Antibody recognition of a ribbon-helix-helix protein from Aromatoleum

The surface covered by this antibody Fv centred on two helical stretches bearing acidic side chains and the short loop between them. It belonged to a ribbon-helix-helix domain-containing protein from Aromatoleum.

Target sequence: MCEYFVKADPIQYEQRTRTIRIHGVLTSIRLENMVWDILAEMAEEEHCTTNHLVVSFHDEILAHRGEVPNFASFLRITCMRHLRRKLTAAERALPNEPAPAPQLAPPRIVAVAGRS

Starting antibody: VH: DVQLQESGPSLVKPSQTLSLTCSVTGDSVGSKSWSWIRKFPGNRLEYMGFVLANGITYYNPSLKSRISITRDTSKNQYYLDLNSVTTEDTATYYCANGLGSYWGQGTLVTVSA VL: DIVLTQSPATLSVTPGNSVSLSCRASQSISNQLHWYQQKSHESPRLLIKYATTLMSGIPSRFSGSGSGTDFTLSINSVETEDFGMYFCQQSESVHLTFGGGTKLEIK

Predicted complex (target, then binder):
């Protein structure tokens, strides 16, 4: 188990900075390559570009909370929550899995109201 | 599979509003992102605008005072309104999904007196 | 706006020969470059997304390369159905833009 995680390809956690213009303001976002890849996957599921997805998250947080603090951390957590939701859906689809206990919706502590 | 079809007038007078409808089958207008693109005489493509699943729009800055993209999720349609048209707006208009992997067949709109 | 400059404007080729079409961006767009084909009386068709990823159903004679500012669409052994317009399009900006196009025509 530890060997699997320690031998992960370093390129996955190498960070890449993208500068995205959000309403005329250049915003630099530094994320791990794996996080950018998951964001691109999420964007393709909604038939949009990664930059459209990122800007749309920013705009939703701003509309709901009036500010956008700690945006990179929000994006990382959003990717983790996305993967967790996909895993839960896949487990319910398996014919040999016992029905999972009902799961409560994740706490709505995050500023992104109205996402999906 | 996903199909898109443009509908609307083929002739519009200058100063009027050009209004087009895109009817979508095989996918949900409310859960995906959609765009309008036009092709001018001379084979130049122009991206007009984009509506995201959450309803946020991004318009071509050259059109931003004249363009509106809206949706009706109950009809599974989205719309283009382009105000104050001139003969320079004569083009073939396409609807497409946000990544450009599905396109309508296009509709020629001529702006002429 | 991110300007995409395609060259040449017109490319004449005998079927069976190979060609390369150029797209140059006015600023770095990383891999956010896509290639479309439009034949006469047809809607545009997405050939390649993200500079190098061939779309399903597109013949393997098409390939894309490049990153940053310089991008190339290559067609090995051009066939008669390949003639038409080719456009590049960038998605680095939320305002998407197209290149001016390259007309591929029979020599």
């Amino acid at each position: 188990m530890c060997e699997y995680f320690v031998k992960a390809d370093p390129i996955q956690y190498e960070q890449r900075t993208r500068t995205i213009r959000i309403h005329g303001v250049l915003t630099s976002i530094r994320l791990e390559n794996m996080v950018w890849d998951i964001l691109a996957e999420m964007a393709e599921e909604e038939h949009c570009t990664t930059n459209h997805l990122v800007v749309s998250f920013h705009d939703e947080i701003l509309a709901h909370r009036g500010e956008v603090p700690n945006f990179a951390s929000f994006l990382r957590i959003t990717c983790m929550r996305h993967l967790r939701r996909k895993l839960t859906a896949a487990e319910r689809a398996l014919p040999n899995e016992p029905a999972p206990a009902p799961q409560l919706a994740p706490p709505r502590i995050v500023a992104v109201a109205g996402r999906s | 599979d996903v199909q898109l079809q443009e509908s609307g007038p083929s002739l519009v007078k200058p100063s009027q509003t050009l209004s087009l409808t895109c009817s979508v089958t095989g996918d949900s207008v409310g859960s995906k992102s959609w765009s309008w693109i036009r092709k001018f005489p001379g084979n130049r493509l122009e991206y007009m605008g984009f509506v995201l699943a959450n309803g946020i729009t991004y318009y071509n800055p050259s059109l931003k005072s004249r363009i509106s993209i809206t949706r009706d999720t109950s009809k599974n349609q989205y719309y283009l309104d382009l105000n104050s048209v001139t003969t320079e707006d004569t083009a073939t208009y396409y609807c497409a999904n946000g990544l450009g992997s599905y396109w309508g067949q296009g509709t020629l709109v001529t702006v002429s007196a | 706006d991110i300007v995409l400059t395609q060259s040449p404007a017109t490319l004449s080729v005998t079927p069976g020969n190979s060609v390369s079409l150029s797209c140059r961006a006015s600023q770095s767009i990383s891999n956010q470059l896509h290639w479309y084909q439009q034949k006469s009386h047809e809607s545009p068709r997405l050939l390649i997304k993200y500079a190098t990823t061939l779309m399903s159903g597109i013949p393997s004679r098409f390939s894309g390369s490049g990153s940053g500012t310089d991008f190339t669409l290559s067609i090995n052994s051009v066939e008669t159905e390949d003639f038409g317009m080719y456009f590049c399009q960038q998605s680095e900006s939320v305002h998407l833009t197209f290149g001016g196009g390259t007309k591929l025509e029979i020599k």

All structures and binding outcomes described here were computed rather than measured. Antibody residues are labelled heavy or light and numbered sequentially along each chain, without a standard antibody scheme. Each mutant was made from, and compared with, the best design so far, called the reference.

1. Light Val94 to Ile with light Leu96 to Pro left the antibody about as potent a binder as the reference, by prediction. Ile94 kept valine's contacts with target His52 and Val55, whereas Pro96 largely gave up leucine's packing against that histidine. The pose shifted, and heavy Tyr58 also lost the histidine. Neither edit was kept.

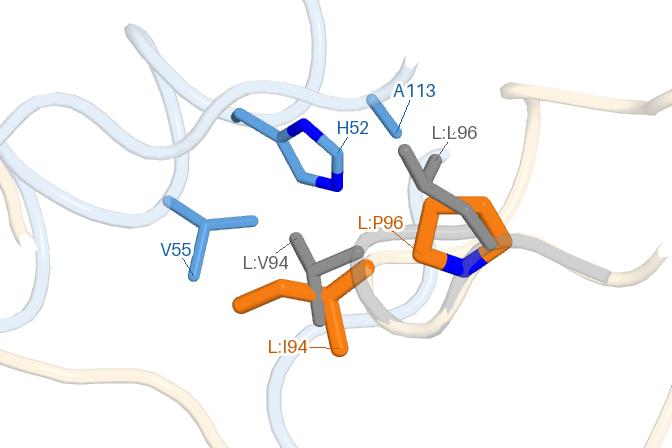
Light Val94 to Ile and Leu96 to Pro near target His52 and Val55, with the old binder laid onto the new pose, old side chains gray, new ones orange and target residues blue. Throughout, dashed lines are the polar contacts of just the one model drawn; some don't hold up in repeat predictions, and the text doesn't count them.

2. Heavy Ser33 to Tyr with light Tyr50 to Lys was likely a severe setback. Ser33 had hydrogen-bonded to the backbone of target Glu46 and rested against target Cys48, while Tyr50 had only grazed target Glu44. The mutant could not be placed reliably. Crowding by the new ring was plausible, although the edits were not separated.

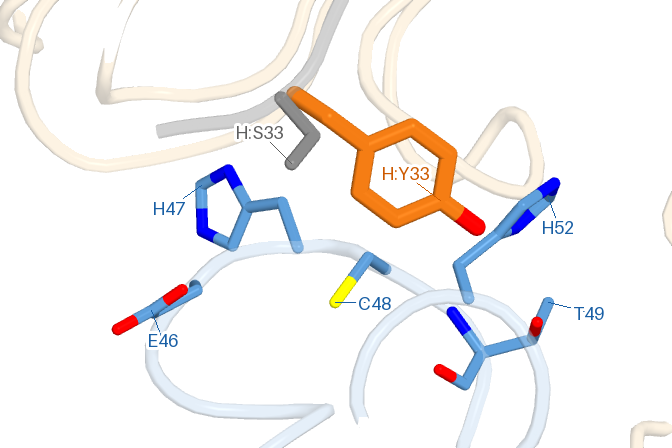
Heavy Ser33 to Tyr, laid onto the earlier pose near target Glu46, His47 and Cys48.

3. With heavy Lys32 to Arg and light Ser93 to Asp introduced, predicted affinity rose. Lys32 had lain against target Glu45, Glu46 and His47. Arginine stayed against the latter two and hydrogen-bonded to the backbone of the first, a natural role for its donor-rich side chain. Asp93, like the serine, skimmed target Asn51, and it also approached the oppositely charged target Arg21. Either edit could have helped, and both were carried forward.

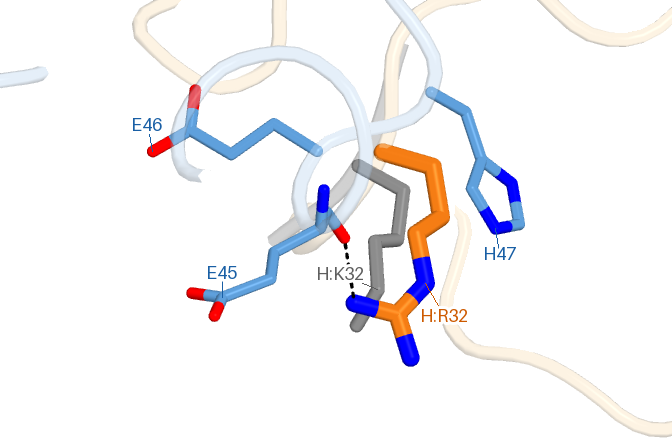
Heavy Lys32 to Arg beside target Glu45, Glu46 and His47.

4. Heavy Phe50 to Trp was predicted to leave binding potency about equal. Both rings lay against target Cys48 and His52. Heavy Tyr58 gained contacts along the target helix while heavy Ser33, Leu52 and Ile56 lost packing, suggesting an even trade. Phenylalanine stayed.

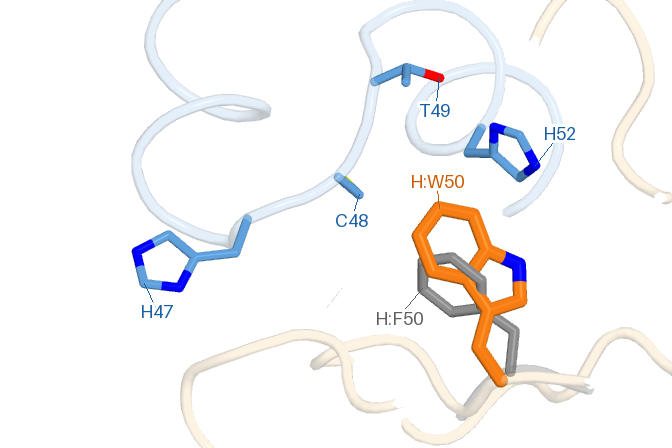
Heavy Phe50 to Trp near target Cys48 and His52, with the old binder laid onto the new pose.

5. Light Gln32 to Trp was a predicted setback. Glutamine had scarcely reached target Arg18, whereas the indole pressed against target Arg18 and Thr50. This added contact did not explain the decline, and the edit was dropped.

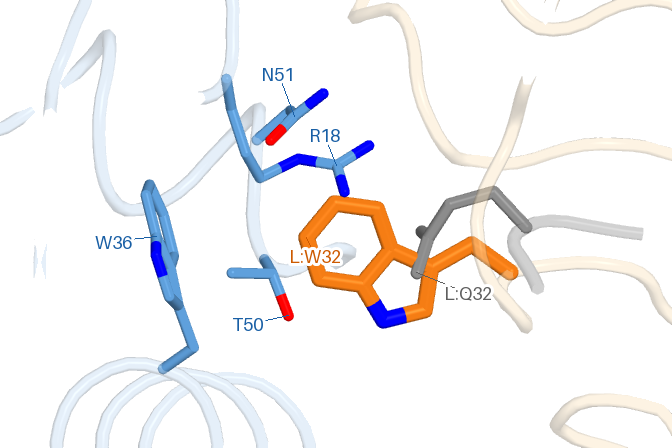
Light Gln32 to Trp near target Arg18, Thr50 and Asn51.

6. With heavy Ser33 to Phe and heavy Leu99 to Ile in place, computed affinity fell sharply. Ser33 and Leu99 had made backbone-to-backbone hydrogen bonds with target Glu46 and His47, respectively, and the mutant had no dependable pose. A ring at heavy position 33 was again suspect, but this pair alone could not settle the cause.

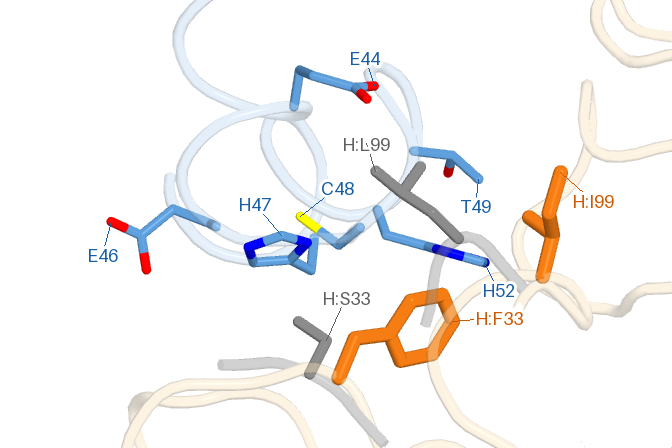
Heavy Ser33 to Phe and Leu99 to Ile near target Glu44, Glu46, His47 and Cys48.

7. Heavy Leu99 to Gln with light Tyr50 to Ser was expected to render the antibody a far weaker binder. Leucine had covered target Glu44, His47 and Cys48, while tyrosine had brushed target Glu44 and Thr49. No trustworthy complex emerged. Exchanging both for more polar side chains may have removed useful hydrophobic cover from the target loop.

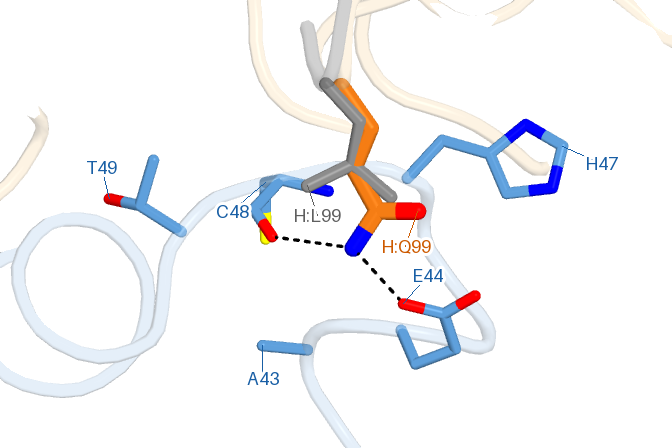
Heavy Leu99 to Gln near target Glu44, His47 and Cys48.

8. Heavy Leu52 to Phe was likely a step backward. Leucine had touched target Cys48, and the ring reached target His52 and Ser56 as well. However, heavy Ser33 and Leu99 lost their packing against the cysteine, and heavy Ile56 lost the serine. The ring appeared to gain its contacts at its neighbours' expense.

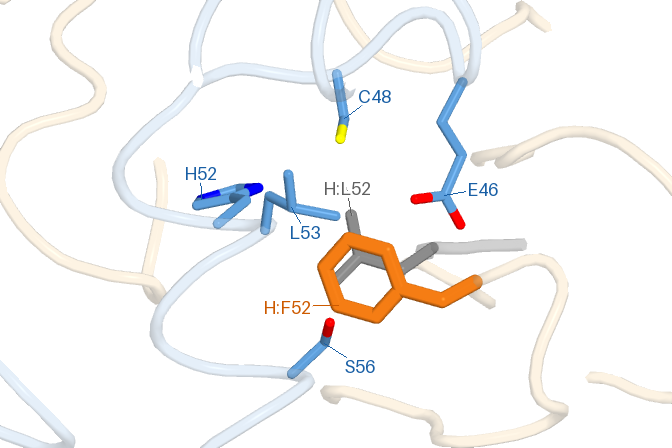
Heavy Leu52 to Phe beside target Cys48, His52 and Ser56.

9. With heavy Ser31 to Lys introduced, modelled affinity rose. Serine had made only glancing contact with target Glu46, and lysine was similarly peripheral to target Glu45 and Glu46. Direct contacts therefore explained little, although attraction between opposite charges could have acted at a distance. The edit joined the reference.

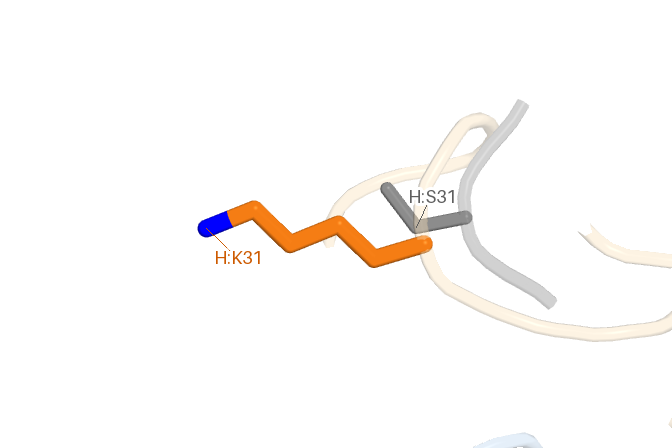
Heavy Ser31 to Lys, with no target residue close enough to be drawn.

10. Heavy Leu52 to His with light Leu96 to Asp was predicted to make the antibody a far more potent binder. Heavy His52 kept leucine's contact with target Cys48, added packing against target Leu53 and Ser56, and hydrogen-bonded to target Glu46 and Ser56. Light Asp96 replaced packing against target His52 with a hydrogen bond. Nearby contacts rearranged, and heavy Ser33 lost its side-chain hydrogen bond. Unlike phenylalanine, histidine offered ring nitrogens, which plausibly suited this polar patch. Credit could not be divided between the edits, and both were carried forward.

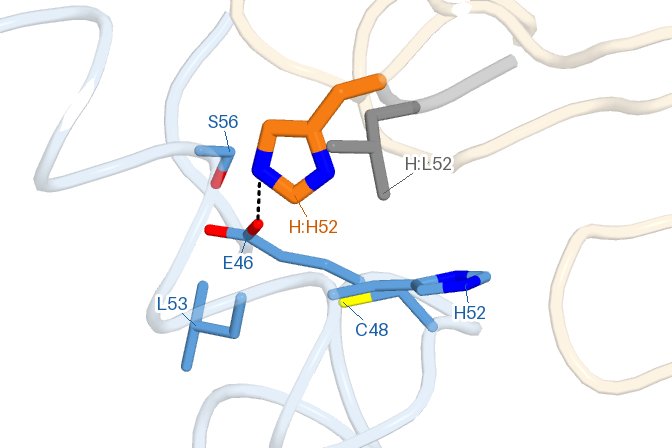
Heavy Leu52 to His among target Glu46, Cys48, Leu53 and Ser56.

11. Light Ser91 to Thr was likely a major setback. Both residues sat against target Thr49 and His52, but heavy His52 lost its hydrogen bond to target Ser56 and its contact with target Leu53, while heavy Ser33 parted from target Cys48. The extra methyl group may have disturbed the seating of the heavy chain.

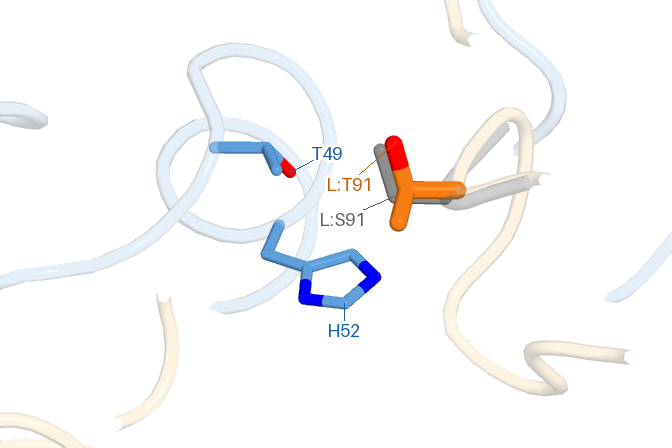
Light Ser91 to Thr beside target Thr49 and His52.

12. With heavy Leu99 to Ile introduced alone, predicted affinity held roughly steady. Isoleucine preserved the backbone bond to target His47 and packing against target His47 and Thr49, while giving up target Glu44 and Cys48. This tolerance pointed to heavy Ser33 to Phe as the trouble in mutant 6, although the reference had since changed. Leucine was retained.

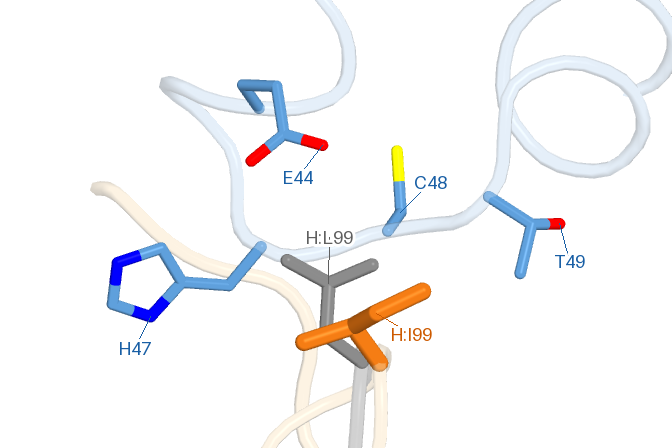
Heavy Leu99 to Ile near target Glu44, His47, Cys48 and Thr49.

13. Heavy Ser33 to Lys rendered the antibody far less potent in computed binding. Serine had held target Glu46 backbone to backbone and touched target Cys48, whereas the mutant's placement was uncertain. Together with the tyrosine and phenylalanine mutants, this suggested too little room for a large side chain, even one of complementary charge.

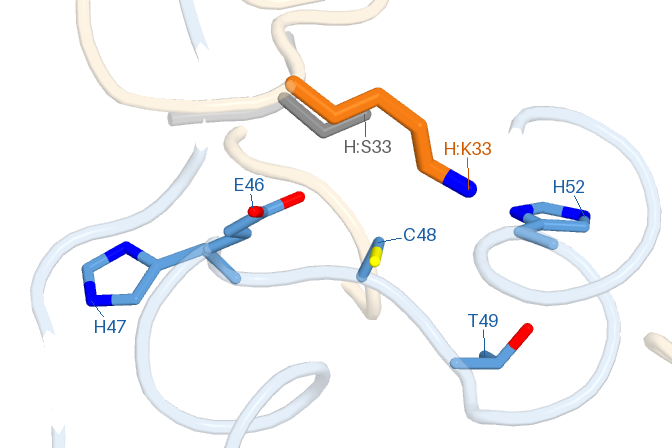
Heavy Ser33 to Lys, laid onto the earlier pose near target Glu46, His47 and Cys48.

14. Heavy Gly98 to Arg with light Asp93 to Leu was a large predicted setback. Glycine had formed a backbone hydrogen bond with target His47. Asp93 by now lay against target Arg21 and Ile22, hydrogen-bonded to the backbone of target His23 and Gly24, and bonded through its own backbone to target His52. No reliable pose was found. Crowding by arginine, loss of the carboxylate's bonds, or both could have been responsible.

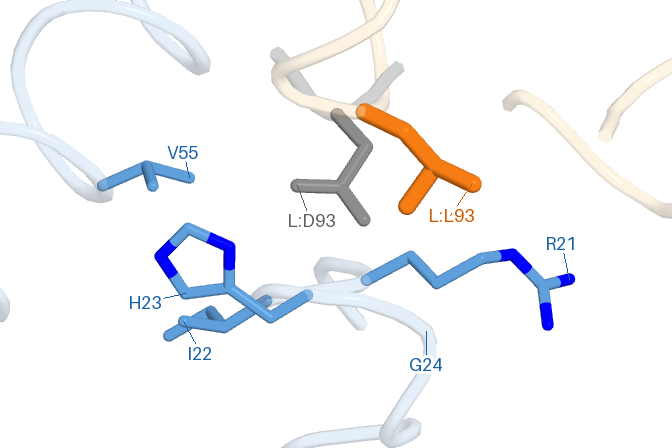
Light Asp93 to Leu, laid onto the earlier pose near target Arg21, Ile22, His23 and Gly24.

15. With light Gln32 to Tyr introduced, modelled affinity was little changed. Glutamine had rested against target Asn51, and tyrosine added hydrogen bonds to it and contact with target Thr49. Light Glu92 gained a salt bridge to target Arg21, but heavy Ser33, Asn97 and Leu99 lost packing along the target loop, perhaps cancelling the gains. The edit was not kept.

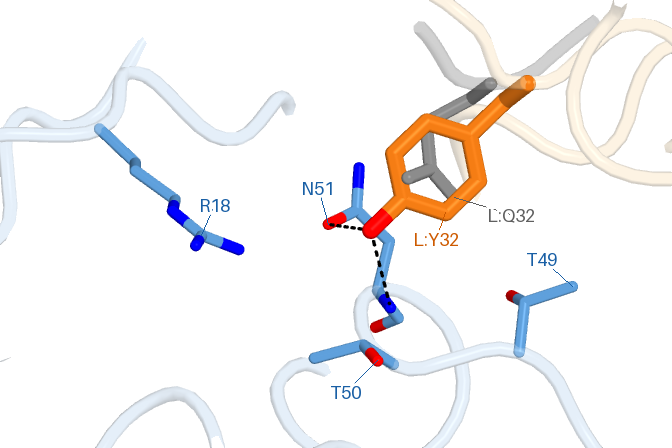
Light Gln32 to Tyr near target Thr49, Thr50 and Asn51.

The best design overall was mutant 10, predicted to bind far better than the starting antibody through a confidently modelled interface. It carried heavy Ser31 to Lys, Lys32 to Arg and Leu52 to His, with light Ser93 to Asp and Leu96 to Asp.

Final antibody: VH: DVQLQESGPSLVKPSQTLSLTCSVTGDSVGKRSWSWIRKFPGNRLEYMGFVHANGITYYNPSLKSRISITRDTSKNQYYLDLNSVTTEDTATYYCANGLGSYWGQGTLVTVSA VL: DIVLTQSPATLSVTPGNSVSLSCRASQSISNQLHWYQQKSHESPRLLIKYATTLMSGIPSRFSGSGSGTDFTLSINSVETEDFGMYFCQQSEDVHDTFGGGTKLEIK

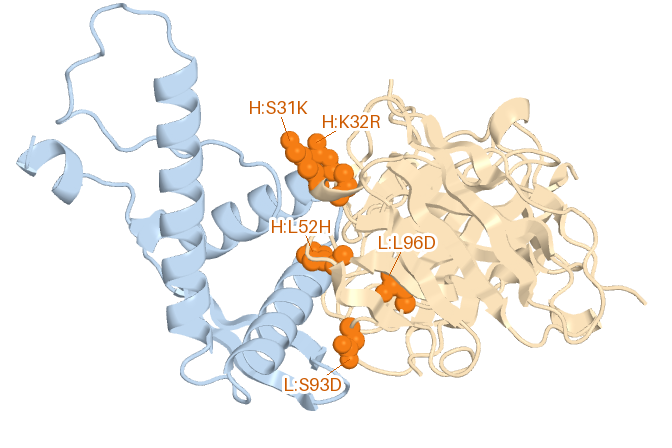
The final complex, with the target pale blue, the binder pale orange and side chains that differ from the start as orange spheres.

The predictions favored a close backbone grip on target Glu46 and His47, made by small residues at heavy positions 33 and 98 and a branched hydrophobic one at 99. Around it, they favored heavy Lys31 and Arg32 near the target's glutamates, heavy His52 bridging target Glu46 and Ser56, light Asp96 meeting target His52, and light Asp93 facing the backbone of target His23 and Gly24. Of these additions, only Lys31 was tested alone. The predictions argued against bulk at heavy 33, phenylalanine at heavy 52, tryptophan at light 32 and even an added methyl at light 91. Overall, they preferred matched charges and hydrogen bonds to larger aromatic surfaces.